The target is a bacterial antibiotic biosynthesis monooxygenase.

Target sequence: MERPVILERAIFAIKPGQAKDFEAAFAKAGPLIRAAKGCVQADMRPGIENPDSYILLVLWESVDDHMKGFRESPAFTEWRALLGPHFASPPAMEHYAEPL

Starting binder: RLSEAELIERLSALEREVRALLARGERFYAGAGEEFERAIRDSQRFVAGVRRQVDDVLARSSSPQKRRYYLLEGIDQLRDVRRDAIAAIRALQ

Predicted starting complex, target first:
């Protein structure tokens, strides 16, 4: 059995009027998380019902690759510096197990 | 590594400092302009959001890793608010 990946789901509420700036910031920040050890895939999507809401979906080889590896890395410091100015509220994050 | 209790205390102490800073900025620079006043209110709302998110996780999650994650995130977010508030107030001087 191949090692299953887990899913990180993060919700970002963005300050009114800053969605395009946030998207530009993610163009720079996306490579940082995609290069992280254990990151299989990372996709950011704008909300349809709420265009100032974004969902980040990241497939990780393990929760520790996200929460210890990336979270504690210099890349995360830069990620936060790029994206954080645009947050209207603290992002909500959860991990989900492999697909059924 | 700090214990969960130490992280909770650090978060609470930083929150008190940031709330006091934002309150002083609001009071001392009342009338500095709608952009500044809105930024202060938005920051106050953001700080309340951090507290609510952490309280919810601590009340509902038995995962030490999740509880620690949100405590560390809350601390980092409050530090960012403090830095930005200091910079915004300094710009008015």
């Amino acid at each position: 059995m191949e090692r299953p990946v887990i899913l990180e789901r993060a919700i970002f509420a963005i300050k009114p009027g800053q969605a395009k700036d946030f998207e530009a910031a993610f163009a720079k920040a996306g490579p940082l998380i995609r290069a992280a050890k254990g990151c299989v895939q990372a996709d950011m999507r704008p909300g349809i019902e709420n265009p100032d809401s974004y969902i980040l979906l990241v497939l990780w080889e393990s929760v520790d690759d996200h929460m210890k590896g990336f979270r504690e890395s210099p890349a995360f410091t830069e990620w936060r510096a790029l994206l954080g100015p645009h947050f209207a509220s603290p992002p909500a994050m959860e991990h989900y197990a492999e697909p059924l | 590594r700090l214990s969960e209790a130490e992280l909770i205390e650090r978060l609470s102490a930083l929150e008190r400092e940031v709330r006091a800073l934002l309150a002083r900025g609001e009071r001392f620079y009342a009338g500095a302009g709608e952009e500044f006043e809105r930024a202060i209110r938005d920051s106050q709302r953001f700080v309340a959001g951090v507290r609510r998110q952490v309280d919810d996780v601590l009340a509902r999650s038995s995962s030490p890793q999740k509880r620690r994650y949100y405590l560390l995130e809350g601390i980092d977010q409050l530090r960012d608010v403090r830095r930005d508030a200091i910079a915004a107030i300094r710009a008015l001087q």

All structures and binding outcomes described here were computed, not measured in an experiment.

## Mutant 1: Y70 and D80

The first mutant combined Y70->Q and D80->N. Binder Y70, on helix 3, had packed against target M93 and hydrogen-bonded to its backbone, while binder D80 only grazed target R80.

In silico, the pair lowered affinity sharply. The mutant could not be placed reliably on the target. Losing the tyrosine's grip on the M93 strand seemed the likelier cause, though neither mutation was tested alone.

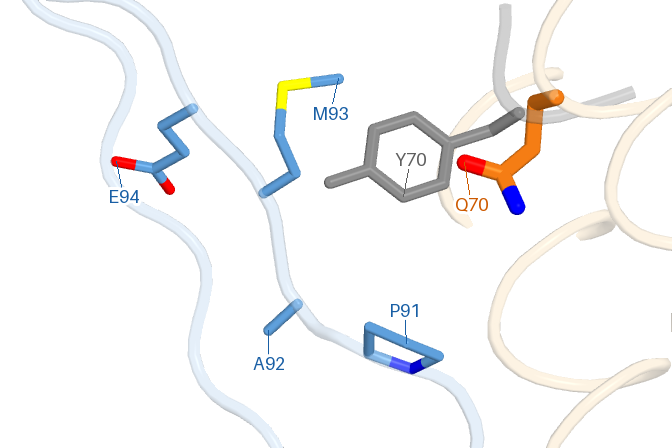
Y70->Q beside target P91 to E94, with the old side chain in gray, the new one in orange and target residues in blue. Throughout, dashed lines are the polar contacts of just the one model drawn; a bond that most other predictions lack is treated as absent in the text.

## Mutant 2: R1

R1->H changed the binder's first residue, which had brushed target E72.

Under this mutation, the predicted interface became neither stronger nor weaker, and the start remained the running best. Histidine made no lasting contact, suggesting that this end of the chain contributed little.

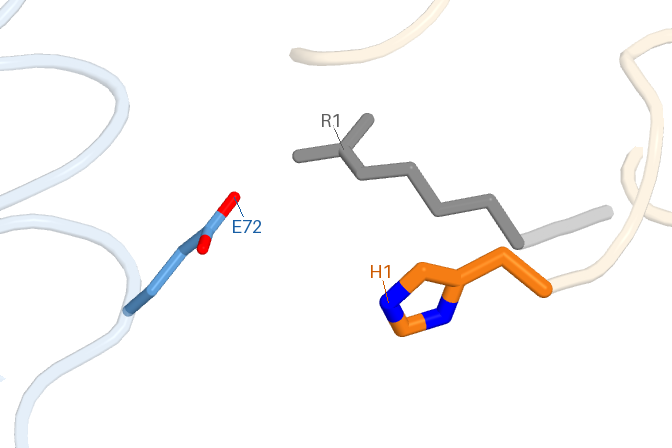
R1->H near target E72.

## Mutant 3: Q65, K66, Y70 and D76

Helix 3 took Q65->W, K66->H, Y70->W and D76->E. Q65 had rested on target M67, K66 had paired with target E94, and Y70 had held target M93. D76 had formed a salt bridge with target R71 and lain against target R80.

The predicted hold on the target was far looser, with no dependable binding mode. Two bulky tryptophans may have crowded the interface, but four anchors had changed at once.

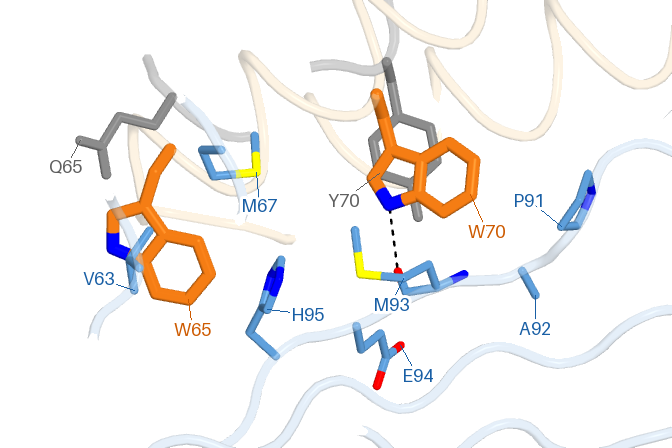
Y70->W and Q65->W with target V63, M67 and P91 to H95.

## Mutant 4: V50 and L72

This mutant carried V50->L and L72->E. V50, on helix 2, had sat against target P90, and the backbone of L72 had hydrogen-bonded to target R71.

Predicted binding, given these mutations, dropped. L50 still met P90, but the binder's new glutamate made no stable contact. It may have been repelled by target E72, although the larger leucine could also have contributed.

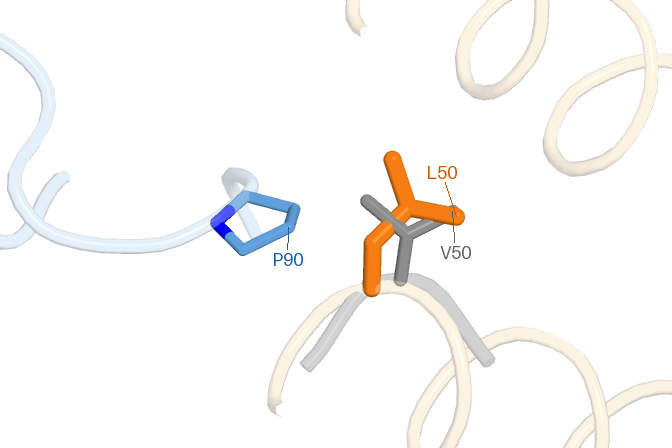
V50->L against target P90.

## Mutant 5: F46

F46->M replaced a helix 2 ring that had covered the target loop of F87, A88, S89 and P90.

With this mutation, the modelled complex stayed about as stable as before, and the running best was unchanged. Methionine reached all of those residues except A88, while binder Y69 lost its packing on target R71. A flexible hydrophobic side chain apparently could stand in for the ring.

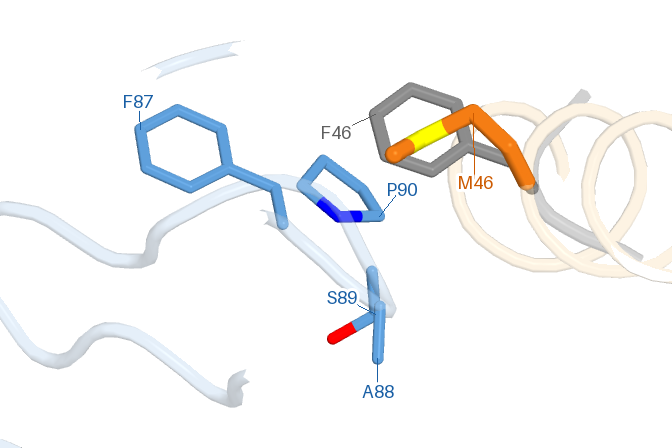
F46->M over target F87, A88, S89 and P90.

## Mutant 6: Y70 and E73

Y70->S came with E73->K. Y70 had gripped target M93, and E73 had formed salt bridges with target R71 and R80, also packing against R71.

As for this pair, the binder ended up binding far worse in the prediction, and its position was uncertain. Serine was probably too small to cover M93, and lysine would bring positive charge to two arginines. Either could have been enough.

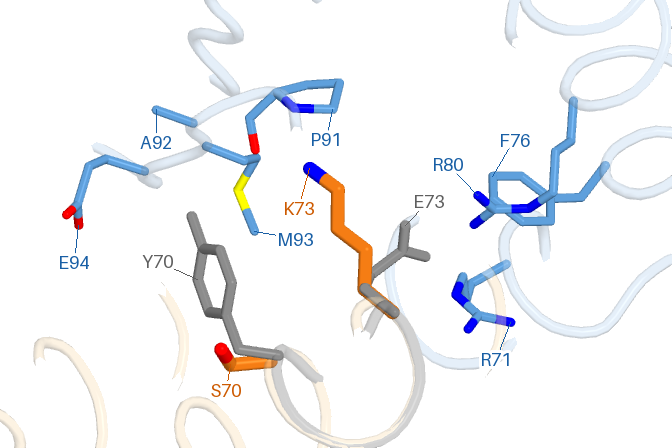
E73->K and Y70->S, overlaid on the earlier design's pose, with target R71, F76, R80 and P91 to E94.

## Mutant 7: F46, Q53, Q65 and L72

The mutations were F46->T, Q53->D, Q65->T and L72->Y. F46 had covered the target's F87 loop, and Q53 had touched target P90 and hydrogen-bonded to the backbone of P91. Q65 had contacted target M67, and the L72 backbone target R71.

In silico, the set reduced affinity greatly and left no credible pose. Threonine offers less hydrophobic surface than phenylalanine, and aspartate lacks glutamine's hydrogen-bond donor, so helix 2 may have lost its footing.

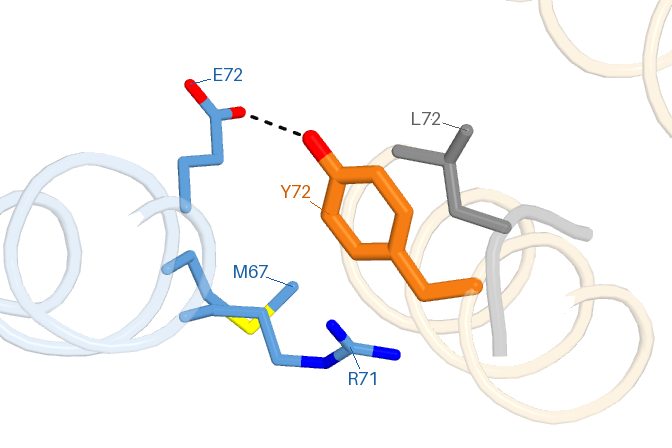
L72->Y near target M67, R71 and E72.

## Mutant 8: E73

E73->D shortened the acid that had bridged target R71 and R80 and leaned on R71.

Under this mutation, the predicted interface became stronger, and the mutant became the running best. D73 kept both salt bridges but no longer packed on R71. The bond from binder L72 to target R71 and the packing of binder Q77 on target P90 also disappeared. The contacts did not explain the gain, though a shorter acid may lose less freedom on binding.

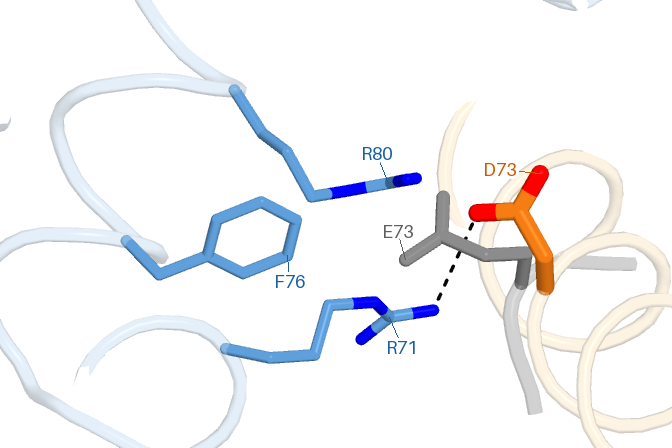
E73->D with target R71, F76 and R80.

## Mutant 9: F46, V50, K66 and Q77

The D73 design received F46->Y, V50->Y, K66->H and Q77->D. F46 and V50 had covered the target loop around P90, K66 had paired with target E94, and Q77 had skimmed target R80, F87 and P91.

The predicted effect was a looser hold. Y46 kept the loop contacts, but Y50 hardly reached P90. H66 traded the salt bridge for a hydrogen bond to the target M93 backbone. D77 paired with target R80, binder R1 and R68 with target E72, and binder Q65 bonded to target D64. These polar gains may not have repaid the poorer fit on P90.

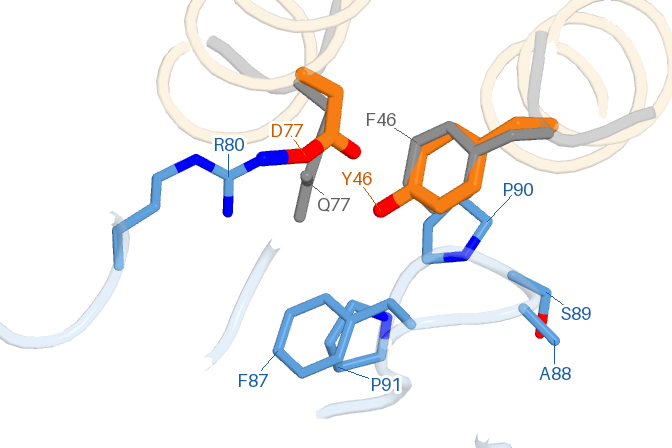
F46->Y and Q77->D with target R80 and F87 to P91.

## Mutant 10: Q53 and Y70

Q53->N was paired with Y70->W. Q53 had touched target P90, and the two residues had hydrogen-bonded to the target backbone at P91 and M93, respectively.

Given these mutations, computed binding fell. N53 made only glancing contact, and W70 packed on M93 without the hydrogen bond. Despite some new contacts elsewhere, binder K66 and D73 lost their salt bridges. The two backbone bonds probably helped keep the helices aligned.

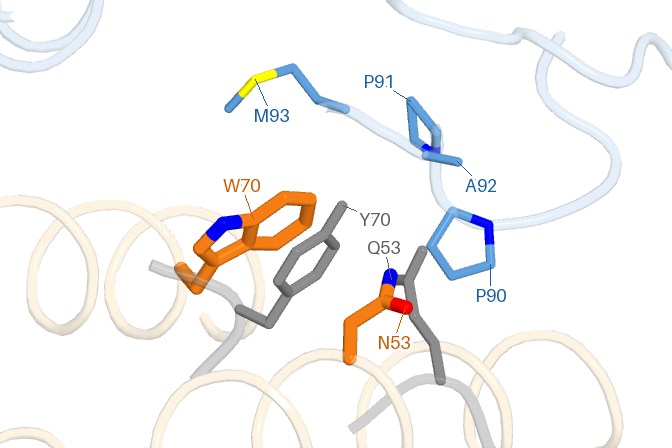
Q53->N and Y70->W along target P90 to M93.

## Mutant 11: Q65 and K66

This mutant carried Q65->L and K66->Y. In the running best, Q65 had no persistent contact, and K66 paired with target E94.

Owing to the pair, the modelled complex strengthened, making this the running best. L65 nestled against target D64, M67 and K68. Y66 packed on target M93 and hydrogen-bonded to its backbone, as Y70 now also did. Binder R1 and R68 gained salt bridges to target E72, while D73 lost its bridge to target R80. Added nonpolar contact plausibly outweighed the lost E94 pairing.

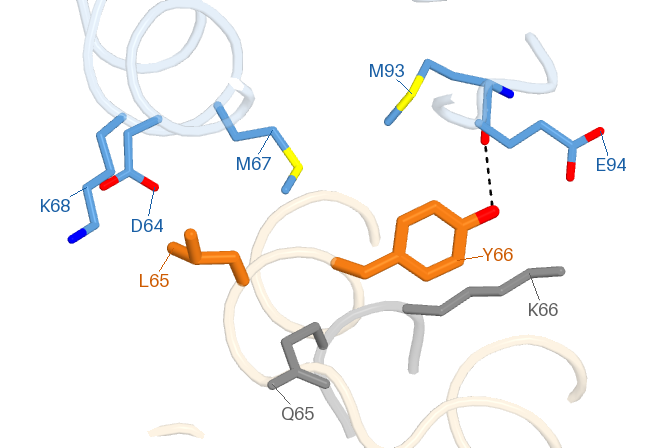
K66->Y and Q65->L with target D64, M67, K68, M93 and E94.

## Mutant 12: F28, D56, L65 and Q77

The mutations were F28->L, D56->E, L65->Q and Q77->L. F28 and D56 had made no regular target contact. L65 had lain on target D64, M67 and K68, and Q77 had grazed target R80, F87 and P91.

As for this set, the binder ended up binding better in the prediction, and all four mutations entered the running best. L77 packed on target F87 and P90, a hydrophobic patch suited to leucine, and was the likeliest contributor. Target R80 switched partners from binder D80 to D73. L28 and E56 made no steady contact and Q65 very little, suggesting that leucine at 65 was dispensable.

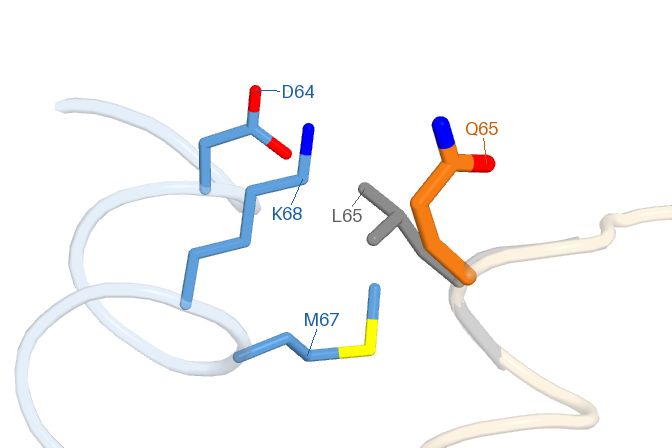
L65->Q beside target D64, M67 and K68.

## Mutant 13: F46, V50, Y66 and D80

This mutant combined F46->W, V50->I, Y66->T and D80->S. F46 and V50 had covered the target's P90 loop, Y66 had engaged target M93 and E94, and D80 had lightly touched target R80.

In silico, these mutations lowered affinity. W46 kept the loop contacts, but I50 only skimmed P90, T66 and S80 lost touch with the target, and binder L77 slipped off target F87. Removing the tyrosine from M93 was probably a major cost.

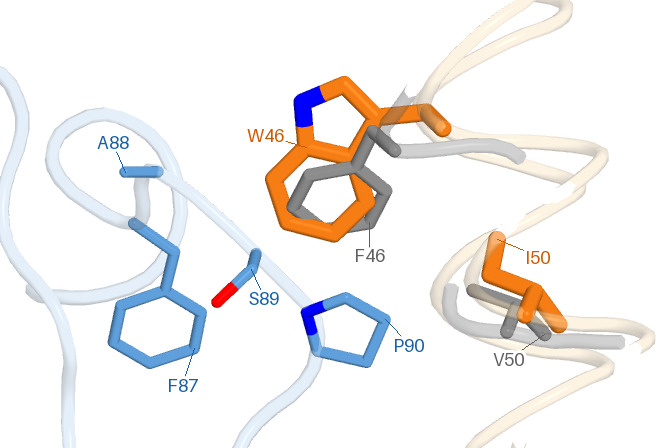
F46->W and V50->I over target F87 to P90.

## Mutant 14: A30, G49, Y70 and L77

The mutations were A30->G, G49->A, Y70->H and L77->R. A30 had no regular contact, and G49 had grazed target P90. Y70 had held target M93, and L77 had packed on target F87 and P90.

Under this set, the predicted interface became much weaker. A49 gained packing on P90, but H70 scarcely met M93. R77 still touched F87 while placing positive charge beside target R80. Binder R68 and L72 also lost their contacts. Repulsion and a weakened M93 anchor were the likely causes.

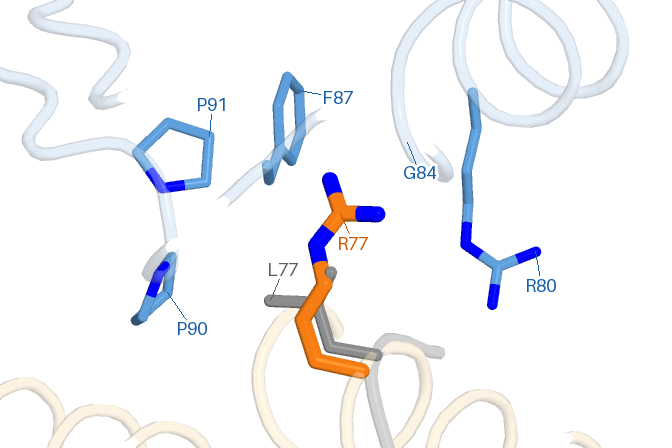
L77->R among target R80, G84, F87, P90 and P91.

## Mutant 15: R68 and L77

R68->Y came with L77->Q. Binder R68 had paired with target E72, and L77 had covered target F87 and P90.

The computed hold on the target was looser. Y68 found no stable partner, and Q77 only brushed F87 and P91. Binder L72 lost its contacts, and target R80 passed from D73 to D76 and D80. The result supported a role for leucine at 77, though the lost R68 salt bridge could also account for it.

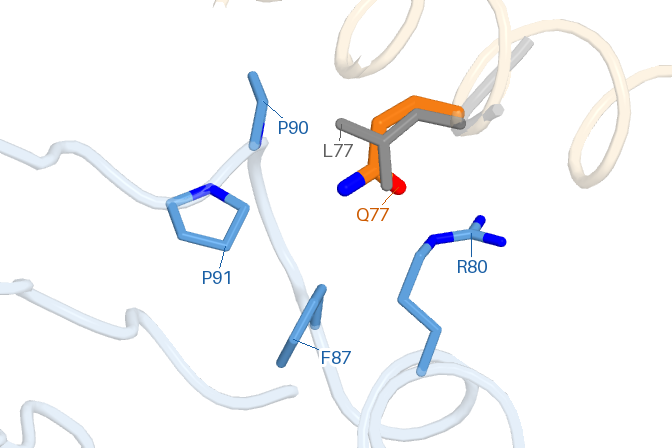
L77->Q with target R80, F87, P90 and P91.

## Mutant 16: V50, Q53, Y69 and D73

This mutant carried V50->Y, Q53->W, Y69->Q and D73->E. V50 had touched target P90, and Q53 the P91 backbone. Y69 had packed among target H66, M67, R71 and M93, and D73 had bridged target R71 and R80.

Predicted binding, given all four, dropped steeply, and no trustworthy pose emerged. Glutamate at 73 had been compatible with the starting pose, so losing the Y69 ring or crowding helix 2 seemed more likely causes.

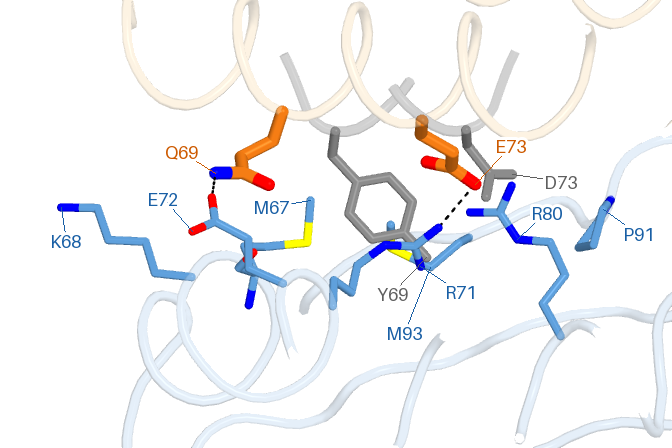
Y69->Q and D73->E with target M67, K68, R71, E72, R80, P91 and M93.

## The resulting design

Mutant 12 was the best overall, carrying F28->L, D56->E, K66->Y, E73->D and Q77->L. It had a confidently modelled interface and was predicted to bind far better than the start.

Final binder: RLSEAELIERLSALEREVRALLARGERLYAGAGEEFERAIRDSQRFVAGVRRQVDEVLARSSSPQYRRYYLLDGIDLLRDVRRDAIAAIRALQ

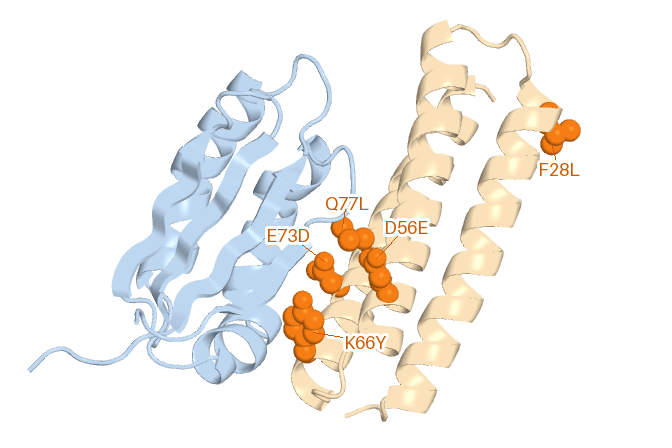
The final complex, with the target in pale blue, the binder in pale orange and side chains that differ from the start as orange spheres.

## What the target wants

The predictions favored tyrosines at binder positions 66, 69 and 70 around target M93, with 66 and 70 also bonding to its backbone. On the target's F87 to P91 loop, they favored a sizeable hydrophobic residue at 46, valine at 50, glutamine at 53 and leucine at 77. Target R71 and R80 were best served by aspartate at 73, supported by D76 on R71, while binder R68 paired with target E72.

The predictions disfavored positive charge at 73 or 77, an acid at 72, larger residues at 50, and any tested replacement of Q53 or Y70. Those warnings all came from combined mutations, so they are less certain than the predicted benefit of E73->D, the only gain traced to a single mutation.